Fitting a helical minibinder to a bacterial antibiotic biosynthesis monooxygenase

This site on a bacterial antibiotic biosynthesis monooxygenase mixes acidic, basic and neutral polar side chains with a few hydrophobic ones, spread over helices and loops. A binder has to cover that surface while finding partners for the polar groups it takes away from water. Every structure here is computed, and every effect reflects a model's assessment of the interface, not a measurement.

Target sequence: MSEQLTVIAFMRAKPGAEEELGRRLMELVEASRQETGCLNYDLHRSNTDPAVWCMYENWRSRVDLDAHFQTTYLQRFAQDKDRLLAGDSDMHYLSMVSAQAASRSV

Starting binder: SMSERLEAMYLAQWAELRAQEAELVDQFADLFAELKDEYPGGDIPEEDAEKLEALRQENAKVNAKIEEVEAILELFEQ

In silico complex, binder last:
């Protein structure tokens, strides 16, 4: 049985790149949600620091997360990160220990 | 053995389907990025929105096939 994996990633934009980072991250949202192993890919913005963005993700398995990191579009974003980000992404890999919330109908 | 050959066949099919998925995701990502750059207000022309939806639907077909093959492969792990 595959183990679900949670990712929480904080990113701080360079001064003046706050909105561009948000647009680029939204492109990742739309593409990532097309991957079969992506359970959610939700972009957030800090309520107290407009330069700070957060991606909240869940993946079916580590194999699916590895596949995500190998996509061309994510590799292209990584090539731009020095221009957009004030520092390294703050990546957190977690296992959900509470019961999973009920799904909504679509 | 026959079991090993059958599993190898499904693993090859799985790998091909994952490659098709990756290509469709890249095509969607490229088109989406181009349209957001061209139409930053988010009002994408109907013809272009239809192209995005077509890619999404084709990807959904490939994803359904992946899930089917993965379910079959799970039987070899038991």
């Amino acid at each position: 049985m595959s183990e679900q994996l949670t990712v929480i990633a904080f990113m701080r934009a360079k001064p003046g790149a706050e909105e561009e980072l948000g647009r680029r991250l939204m492109e990742l949202v739309e593409a990532s949600r097309q991957e079969t192993g992506c359970l959610n890919y939700d972009l957030h913005r800090s309520n107290t620091d407009p330069a700070v963005w957060c991606m909240y993700e869940n993946w079916r398995s580590r194999v699916d997360l590895d596949a995500h990191f190998q996509t061309t579009y994510l590799q292209r974003f990584a090539q731009d990160k020095d221009r957009l980000l004030a520092g390294d992404s703050d990546m957190h890999y977690l296992s959900m220990v509470s019961a999973q919330a009920a799904s909504r109908s679509v | 053995s026959m079991s090993e050959r059958l599993e190898a066949m499904y693993l090859a099919q799985w790998a091909e389907l994952r490659a098709q998925e990756a290509e469709l995701v890249d095509q969607f990502a490229d088109l989406f990025a181009e349209l957001k750059d061209e139409y930053p207000g988010g009002d994408i022309p109907e013809e272009d929105a239809e192209k995005l939806e077509a890619l999404r639907q084709e990807n959904a077909k490939v994803n359904a096939k992946i899930e089917e093959v993965e379910a079959i492969l799970e039987l070899f792990e038991q």

The binder meets the target with two helices. Each round makes substitutions in the parent sequence, the best binder so far, and is compared with it.

The first round changes Lys36 to Gln, Asn63 to Lys and Glu68 to Ala, and predicted affinity is higher. In helix 1, Lys36 only grazes target Glu27, whereas Gln36 rests on target Arg23 and hydrogen bonds to its backbone. In helix 2, position 63 lies against target Thr36 before and after, and position 68 has no lasting contact. The new bond is a plausible cause, but the three effects cannot be separated. This variant becomes the parent sequence.

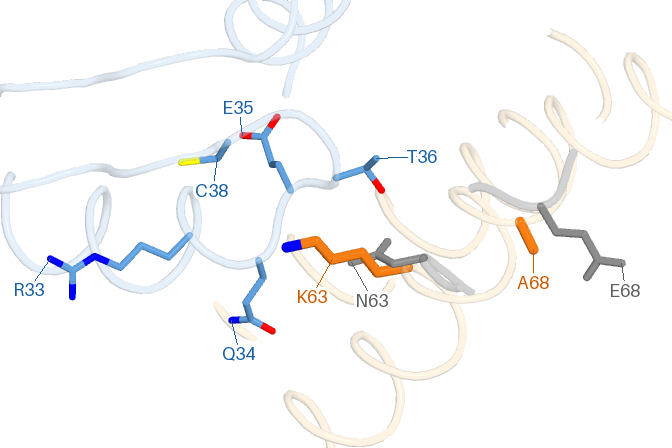
Asn63 to Lys and Glu68 to Ala near target Gln34, Glu35 and Thr36, with old side chains gray, new ones orange and target residues blue. These views use one predicted model apiece and draw its polar contacts as dashes; some don't hold up in repeat predictions, and the text doesn't count them.

Next, Glu70 to Gln in helix 2 is predicted to be deleterious. Glu70 forms a salt bridge with target Arg60, while the similarly sized but neutral amide only brushes Arg60 and Thr36. Binder Arg18 gains contact with target Thr36, but this apparently does not make up for the charge pair. Glu70 stays.

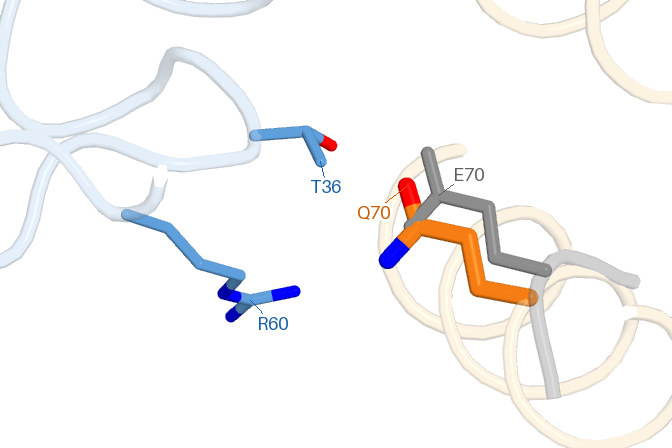
Glu70 to Gln with target Thr36 and Arg60.

With Phe28 to Tyr and Arg56 to Trp, predicted affinity is much lower, and the model cannot place the binder reliably. In the parent sequence, Phe28 lies against target Glu30 and Gln34, and Arg56 pairs with that same glutamate. Lost charge, added bulk or both could be responsible. Neither substitution is kept.

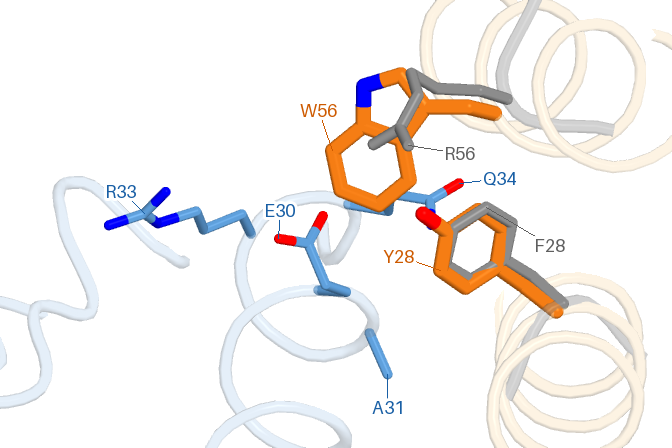
Phe28 to Tyr and Arg56 to Trp, overlaid on the parent's pose, near target Glu30 and Gln34.

Glu67 to Met is predicted to be neutral. The glutamate has no persistent partner, and methionine reaches target Thr36 only marginally, so this helix 2 position seems peripheral. The parent sequence is unchanged.

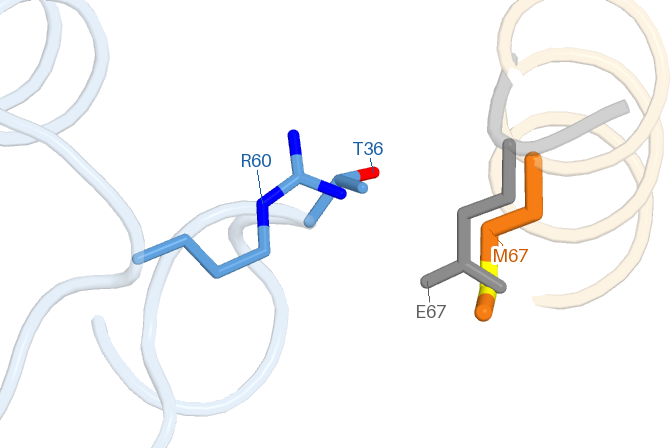
Glu67 to Met with target Thr36 and Arg60.

Combining Glu21 to Met, Ala29 to His and Gln36 to Leu gives much lower predicted affinity. Met21 still lies on target Glu35 and Thr36 but cannot make the glutamate's hydrogen bonds to the Thr36 side chain and backbone. Leu36 likewise gives up the bond to target Arg23. His29 extends the alanine's contact with target Tyr73 to Glu27 and Ala31. The lost hydrogen bonds may outweigh this extra packing, and the set is discarded.

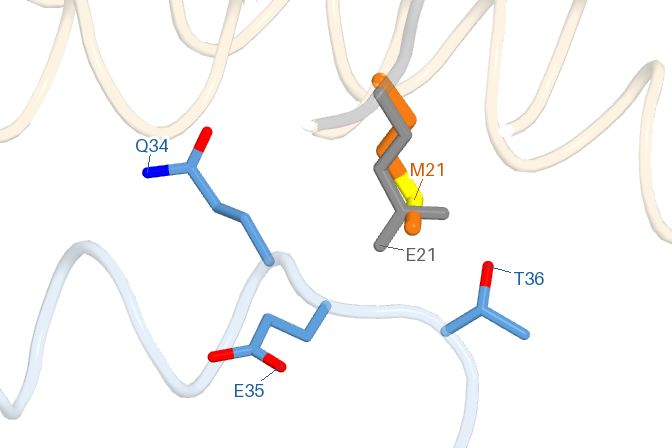
Glu21 to Met with target Gln34, Glu35 and Thr36.

Arg56 to Phe with Glu67 to Asn is predicted to be deleterious. Phe56 settles against target Gln34 in place of the salt bridge to target Glu30. Asn67 hardly reaches target Thr36, and binder Gln36 gains a hydrogen bond to target Glu27. Since position 67 tolerates methionine, the missing salt bridge is the likelier cause. The pair is dropped.

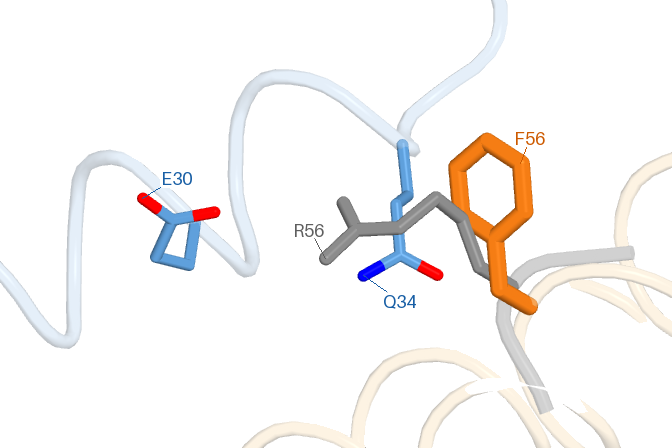
Arg56 to Phe with target Glu30 and Gln34.

For Ala29 to Glu alone, predicted affinity is far lower, and no dependable binding arrangement emerges. Ala29, in helix 1, touches target Tyr73, with Glu27 and Ala31 nearby. A carboxylate here would probably be partly buried close to another acid. The parent sequence stands.

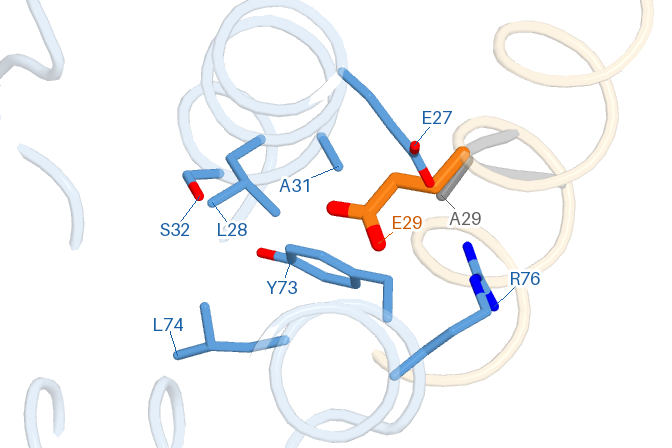
Ala29 to Glu, overlaid on the parent's pose, among target Glu27, Ala31 and Tyr73.

Arg18 to Gln, Asn59 to Asp and Lys63 to Arg are together predicted to be strongly deleterious, leaving the binder's position uncertain. Arg18 normally pairs with target Asp64, despite sitting near the like charge of target Arg60. Asn59 hydrogen bonds to the backbone of target Gln34, and Lys63 lies on target Thr36. Glutamine cannot form the salt bridge, and aspartate cannot donate to a backbone carbonyl, so there are several possible causes. None is carried forward.

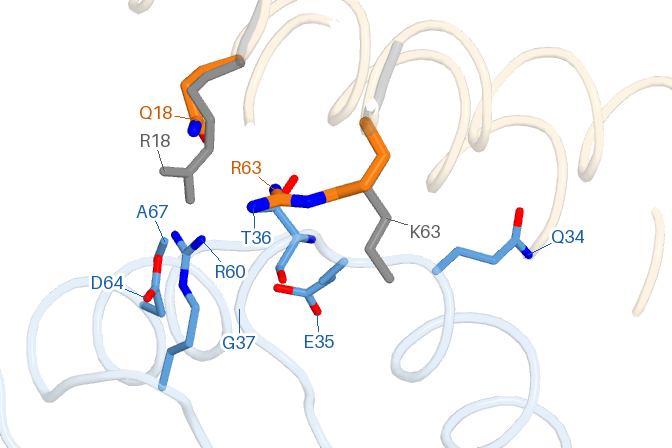
Arg18 to Gln and Lys63 to Arg, overlaid on the parent's pose, with target Thr36, Arg60 and Asp64.

Predicted affinity is lower with Ala29 to Ser and Glu67 to Lys. Ser29 keeps the contact with target Tyr73 and adds a hydrogen bond to target Arg76, while binder Lys63 gains one to the backbone of target Arg33. Position 67 still has no steady partner. These contacts do not explain the decline, and both substitutions are set aside.

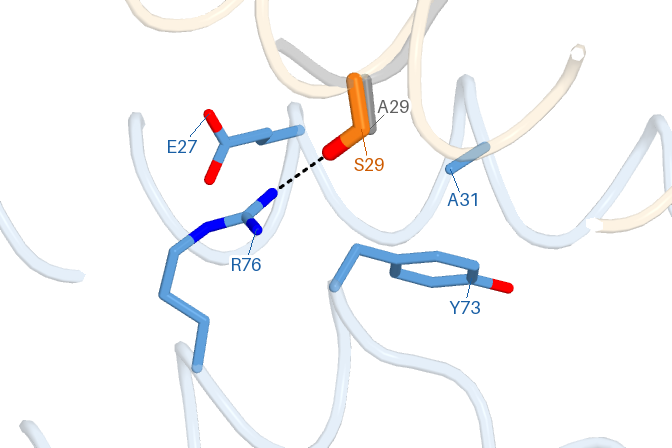
Ala29 to Ser with target Tyr73 and Arg76.

Glu21 to Leu, Phe32 to Met and Asn59 to Tyr lower predicted affinity sharply, and the model finds no convincing complex. In the parent sequence, Glu21 and Asn59 hydrogen bond to target Thr36 and Gln34 respectively, and Phe32 covers target Met26, Glu27 and Glu30. Disturbing both polar anchors and a flat packing surface may be too much, though their shares are unknown. The variant is dropped.

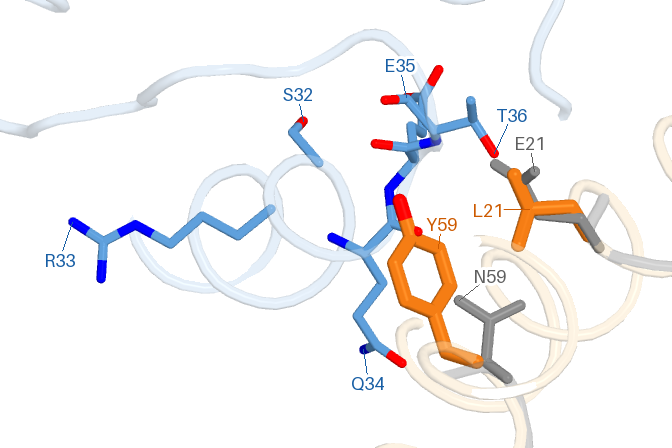
Glu21 to Leu and Asn59 to Tyr, overlaid on the parent's pose, beside target Gln34, Glu35 and Thr36.

Asp30 to Ser with Arg56 to Ser is predicted to be deleterious. The salt bridge from Asp30 to target Arg76 becomes a hydrogen bond, and Ser56 loses target Glu30, scarcely reaching Gln34. Short neutral side chains seem poor replacements for these charge pairs, so the parent sequence is retained.

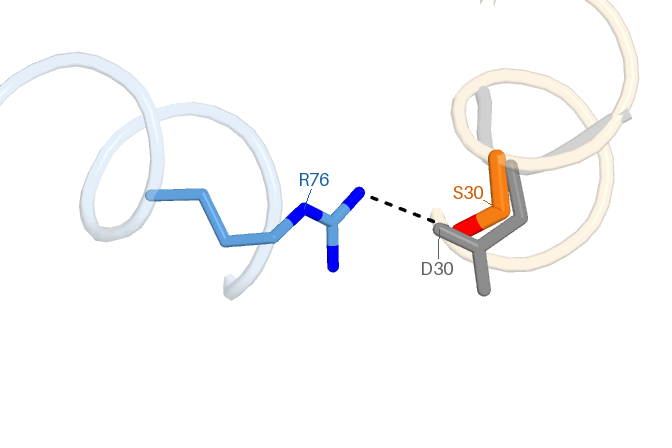
Asp30 to Ser with target Arg76.

After Asp26 to Ser, Lys63 to Glu and Glu70 to Gln, predicted affinity is much lower and the docking is unreliable. The affected contacts are Asp26 on target Thr72, Lys63 on target Thr36 and the bridge from Glu70 to target Arg60. Gln70 alone causes a smaller predicted loss, so the other changes probably add to it, perhaps by placing an acid near target Glu35. None is kept.

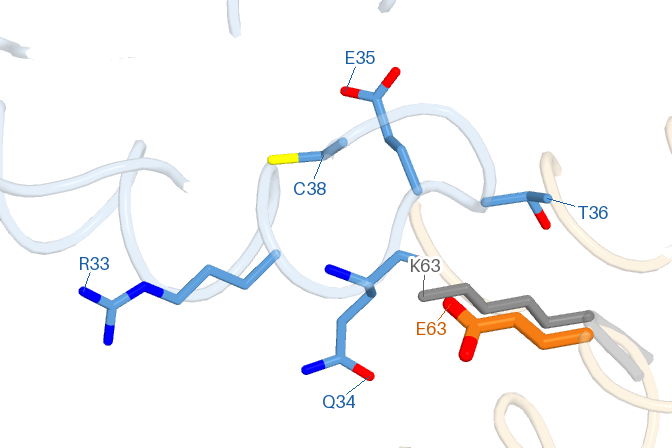
Lys63 to Glu near target Gln34, Glu35 and Thr36.

Ala29 to Tyr with Glu67 to Ser is predicted to be beneficial. Where alanine touches only target Tyr73, tyrosine also covers Ala31 and Glu27 and hydrogen bonds to the latter. Ser67 has no lasting contact. Elsewhere, binder Arg18 meets target Thr36, Gln36 bonds to target Glu27, and Lys63 bonds to the target Gln34 backbone. A ring that fills space and offers a hydroxyl is the likely source of the gain, although it is not tested alone. Both substitutions enter the parent sequence.

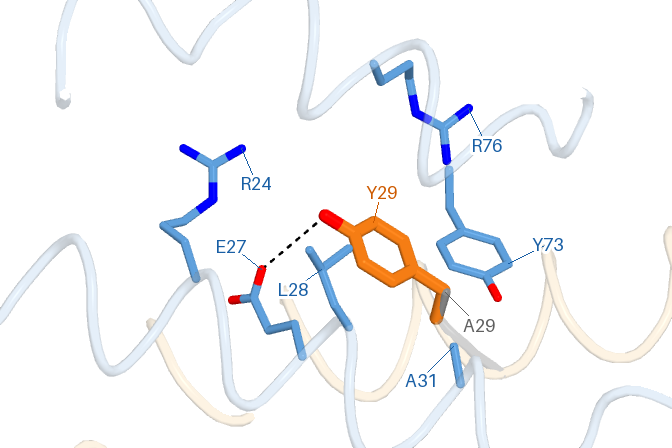
Ala29 to Tyr among target Glu27, Ala31 and Tyr73.

Lengthening Asp26 to Glu leaves predicted affinity about the same. Asp26 now touches target Thr72, bonds to the Tyr73 backbone and pairs with Arg76. Glu26 loses that salt bridge but lies against both Thr72 and Tyr73 and bonds to their backbones, apparently an even trade. Asp26 stays.

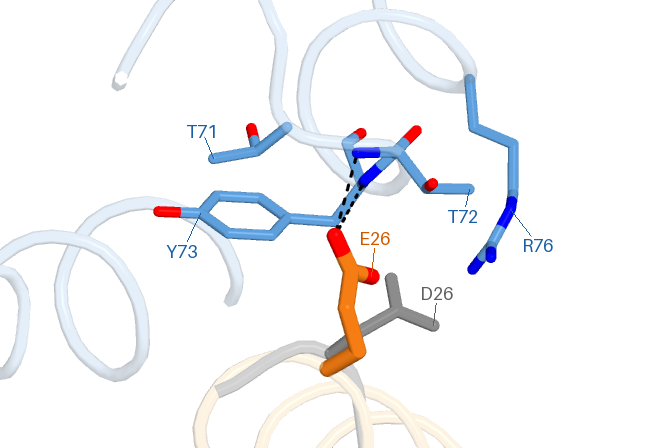
Asp26 to Glu with target Thr72, Tyr73 and Arg76.

Glu21 to Lys is predicted to be strongly deleterious. Lysine still rests on target Glu35 and Thr36, but exchanges the hydrogen bonds to Thr36 for a bond to the Gln34 backbone. Binder Asn59 and Lys63 lose their own bonds to that backbone, and Arg18 leaves target Thr36. The glutamate, which is retained, seems to organize a network that needs an acceptor here.

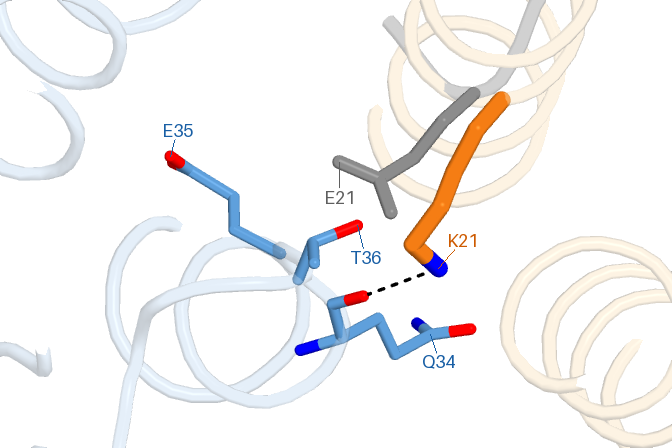
Glu21 to Lys with target Gln34, Glu35 and Thr36.

Tyr29 to Trp, Asp30 to Gln and Glu70 to Asp give far lower predicted affinity. Trp29 keeps the packing and extends it to target Arg76 but loses the hydrogen bond to target Glu27. Gln30 gives up the Arg76 salt bridge, while Asp70 still pairs with target Arg60. Binder Ile66 gains contact with target Thr36, and Lys63 loses its bond to target Gln34. Added bulk apparently fails to offset the polar losses, and the set is discarded.

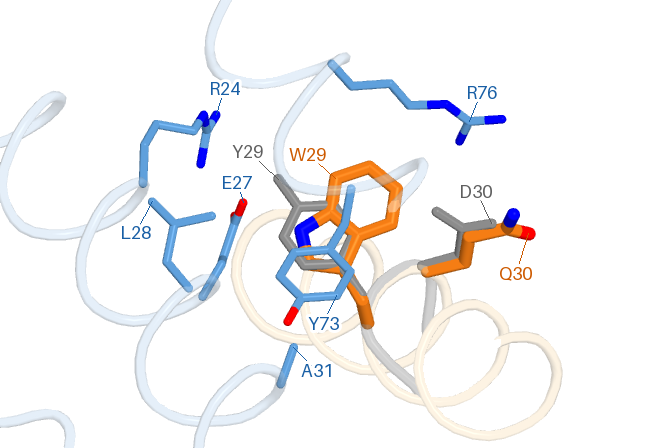
Tyr29 to Trp and Asp30 to Gln with target Glu27, Tyr73 and Arg76.

With Ala33 to Gln in helix 1, predicted affinity is higher. Alanine merely touches target Glu27, whereas glutamine also hydrogen bonds to it. Binder Tyr29 loses its bond to Glu27, and binder Asp37 gains a salt bridge with target Arg24. The longer amide seems to take over as a partner for the acid and may help seat this end of the helix. The substitution is kept.

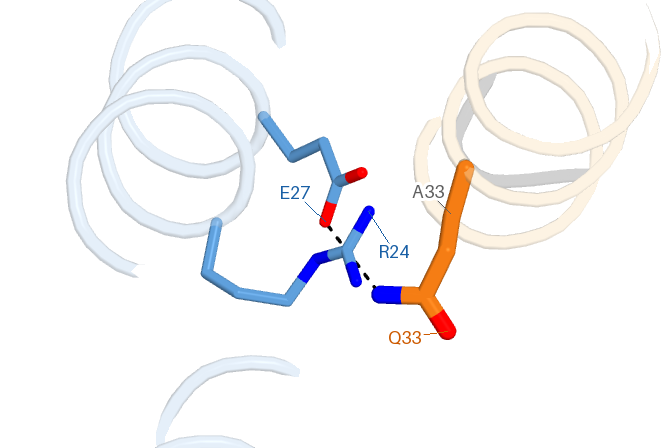
Ala33 to Gln with target Arg24 and Glu27.

The best design overall carries Tyr29, Gln33, Gln36, Lys63, Ser67 and Ala68. Its predicted affinity is much higher than that of the starting binder, and its interface is modelled with confidence.

Final binder: SMSERLEAMYLAQWAELRAQEAELVDQFYDLFQELQDEYPGGDIPEEDAEKLEALRQENAKVKAKISAVEAILELFEQ

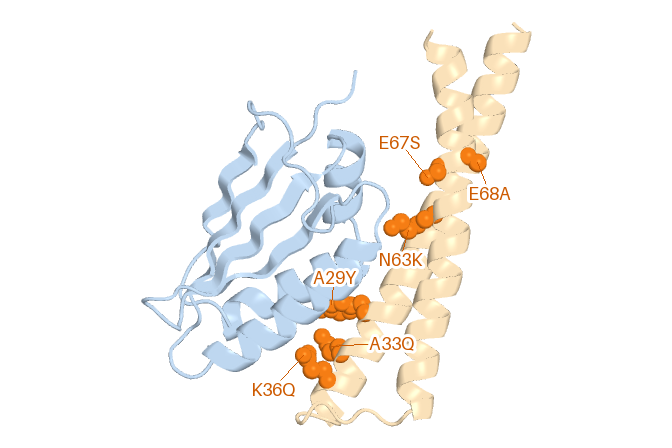
The final complex, with the target pale blue, the binder pale orange and side chains that differ from the start as orange spheres.

The predictions favor a packed center surrounded by matched polar groups. Binder Val25, Phe28, Tyr29 and Phe32 cover the target helix from Glu27 to Gln34, with Val25 and Tyr29 also reaching target Tyr73. Position 29 appears to suit tyrosine, whose packing remains even without its hydrogen bond. Amides at 33 and 36 serve target Glu27 and the Arg23 backbone. Binder Glu21 holds target Thr36, while Asn59 and Lys63 bond to the target Gln34 backbone.

Around this center, the predictions favor acids at binder positions 30, 37 and 70, facing target Arg76, Arg24 and Arg60, and arginines at 18 and 56, facing target Asp64 and Glu30. Only the pair at 70 is tested in isolation. Either acid serves at 26, and positions 67 and 68 contribute little direct contact. The clearest things to avoid are glutamate at 29, lysine at 21 and loss of the charge at 70. More broadly, variants that trade salt bridges or hydrogen bonds for hydrophobic bulk have lower predicted affinity.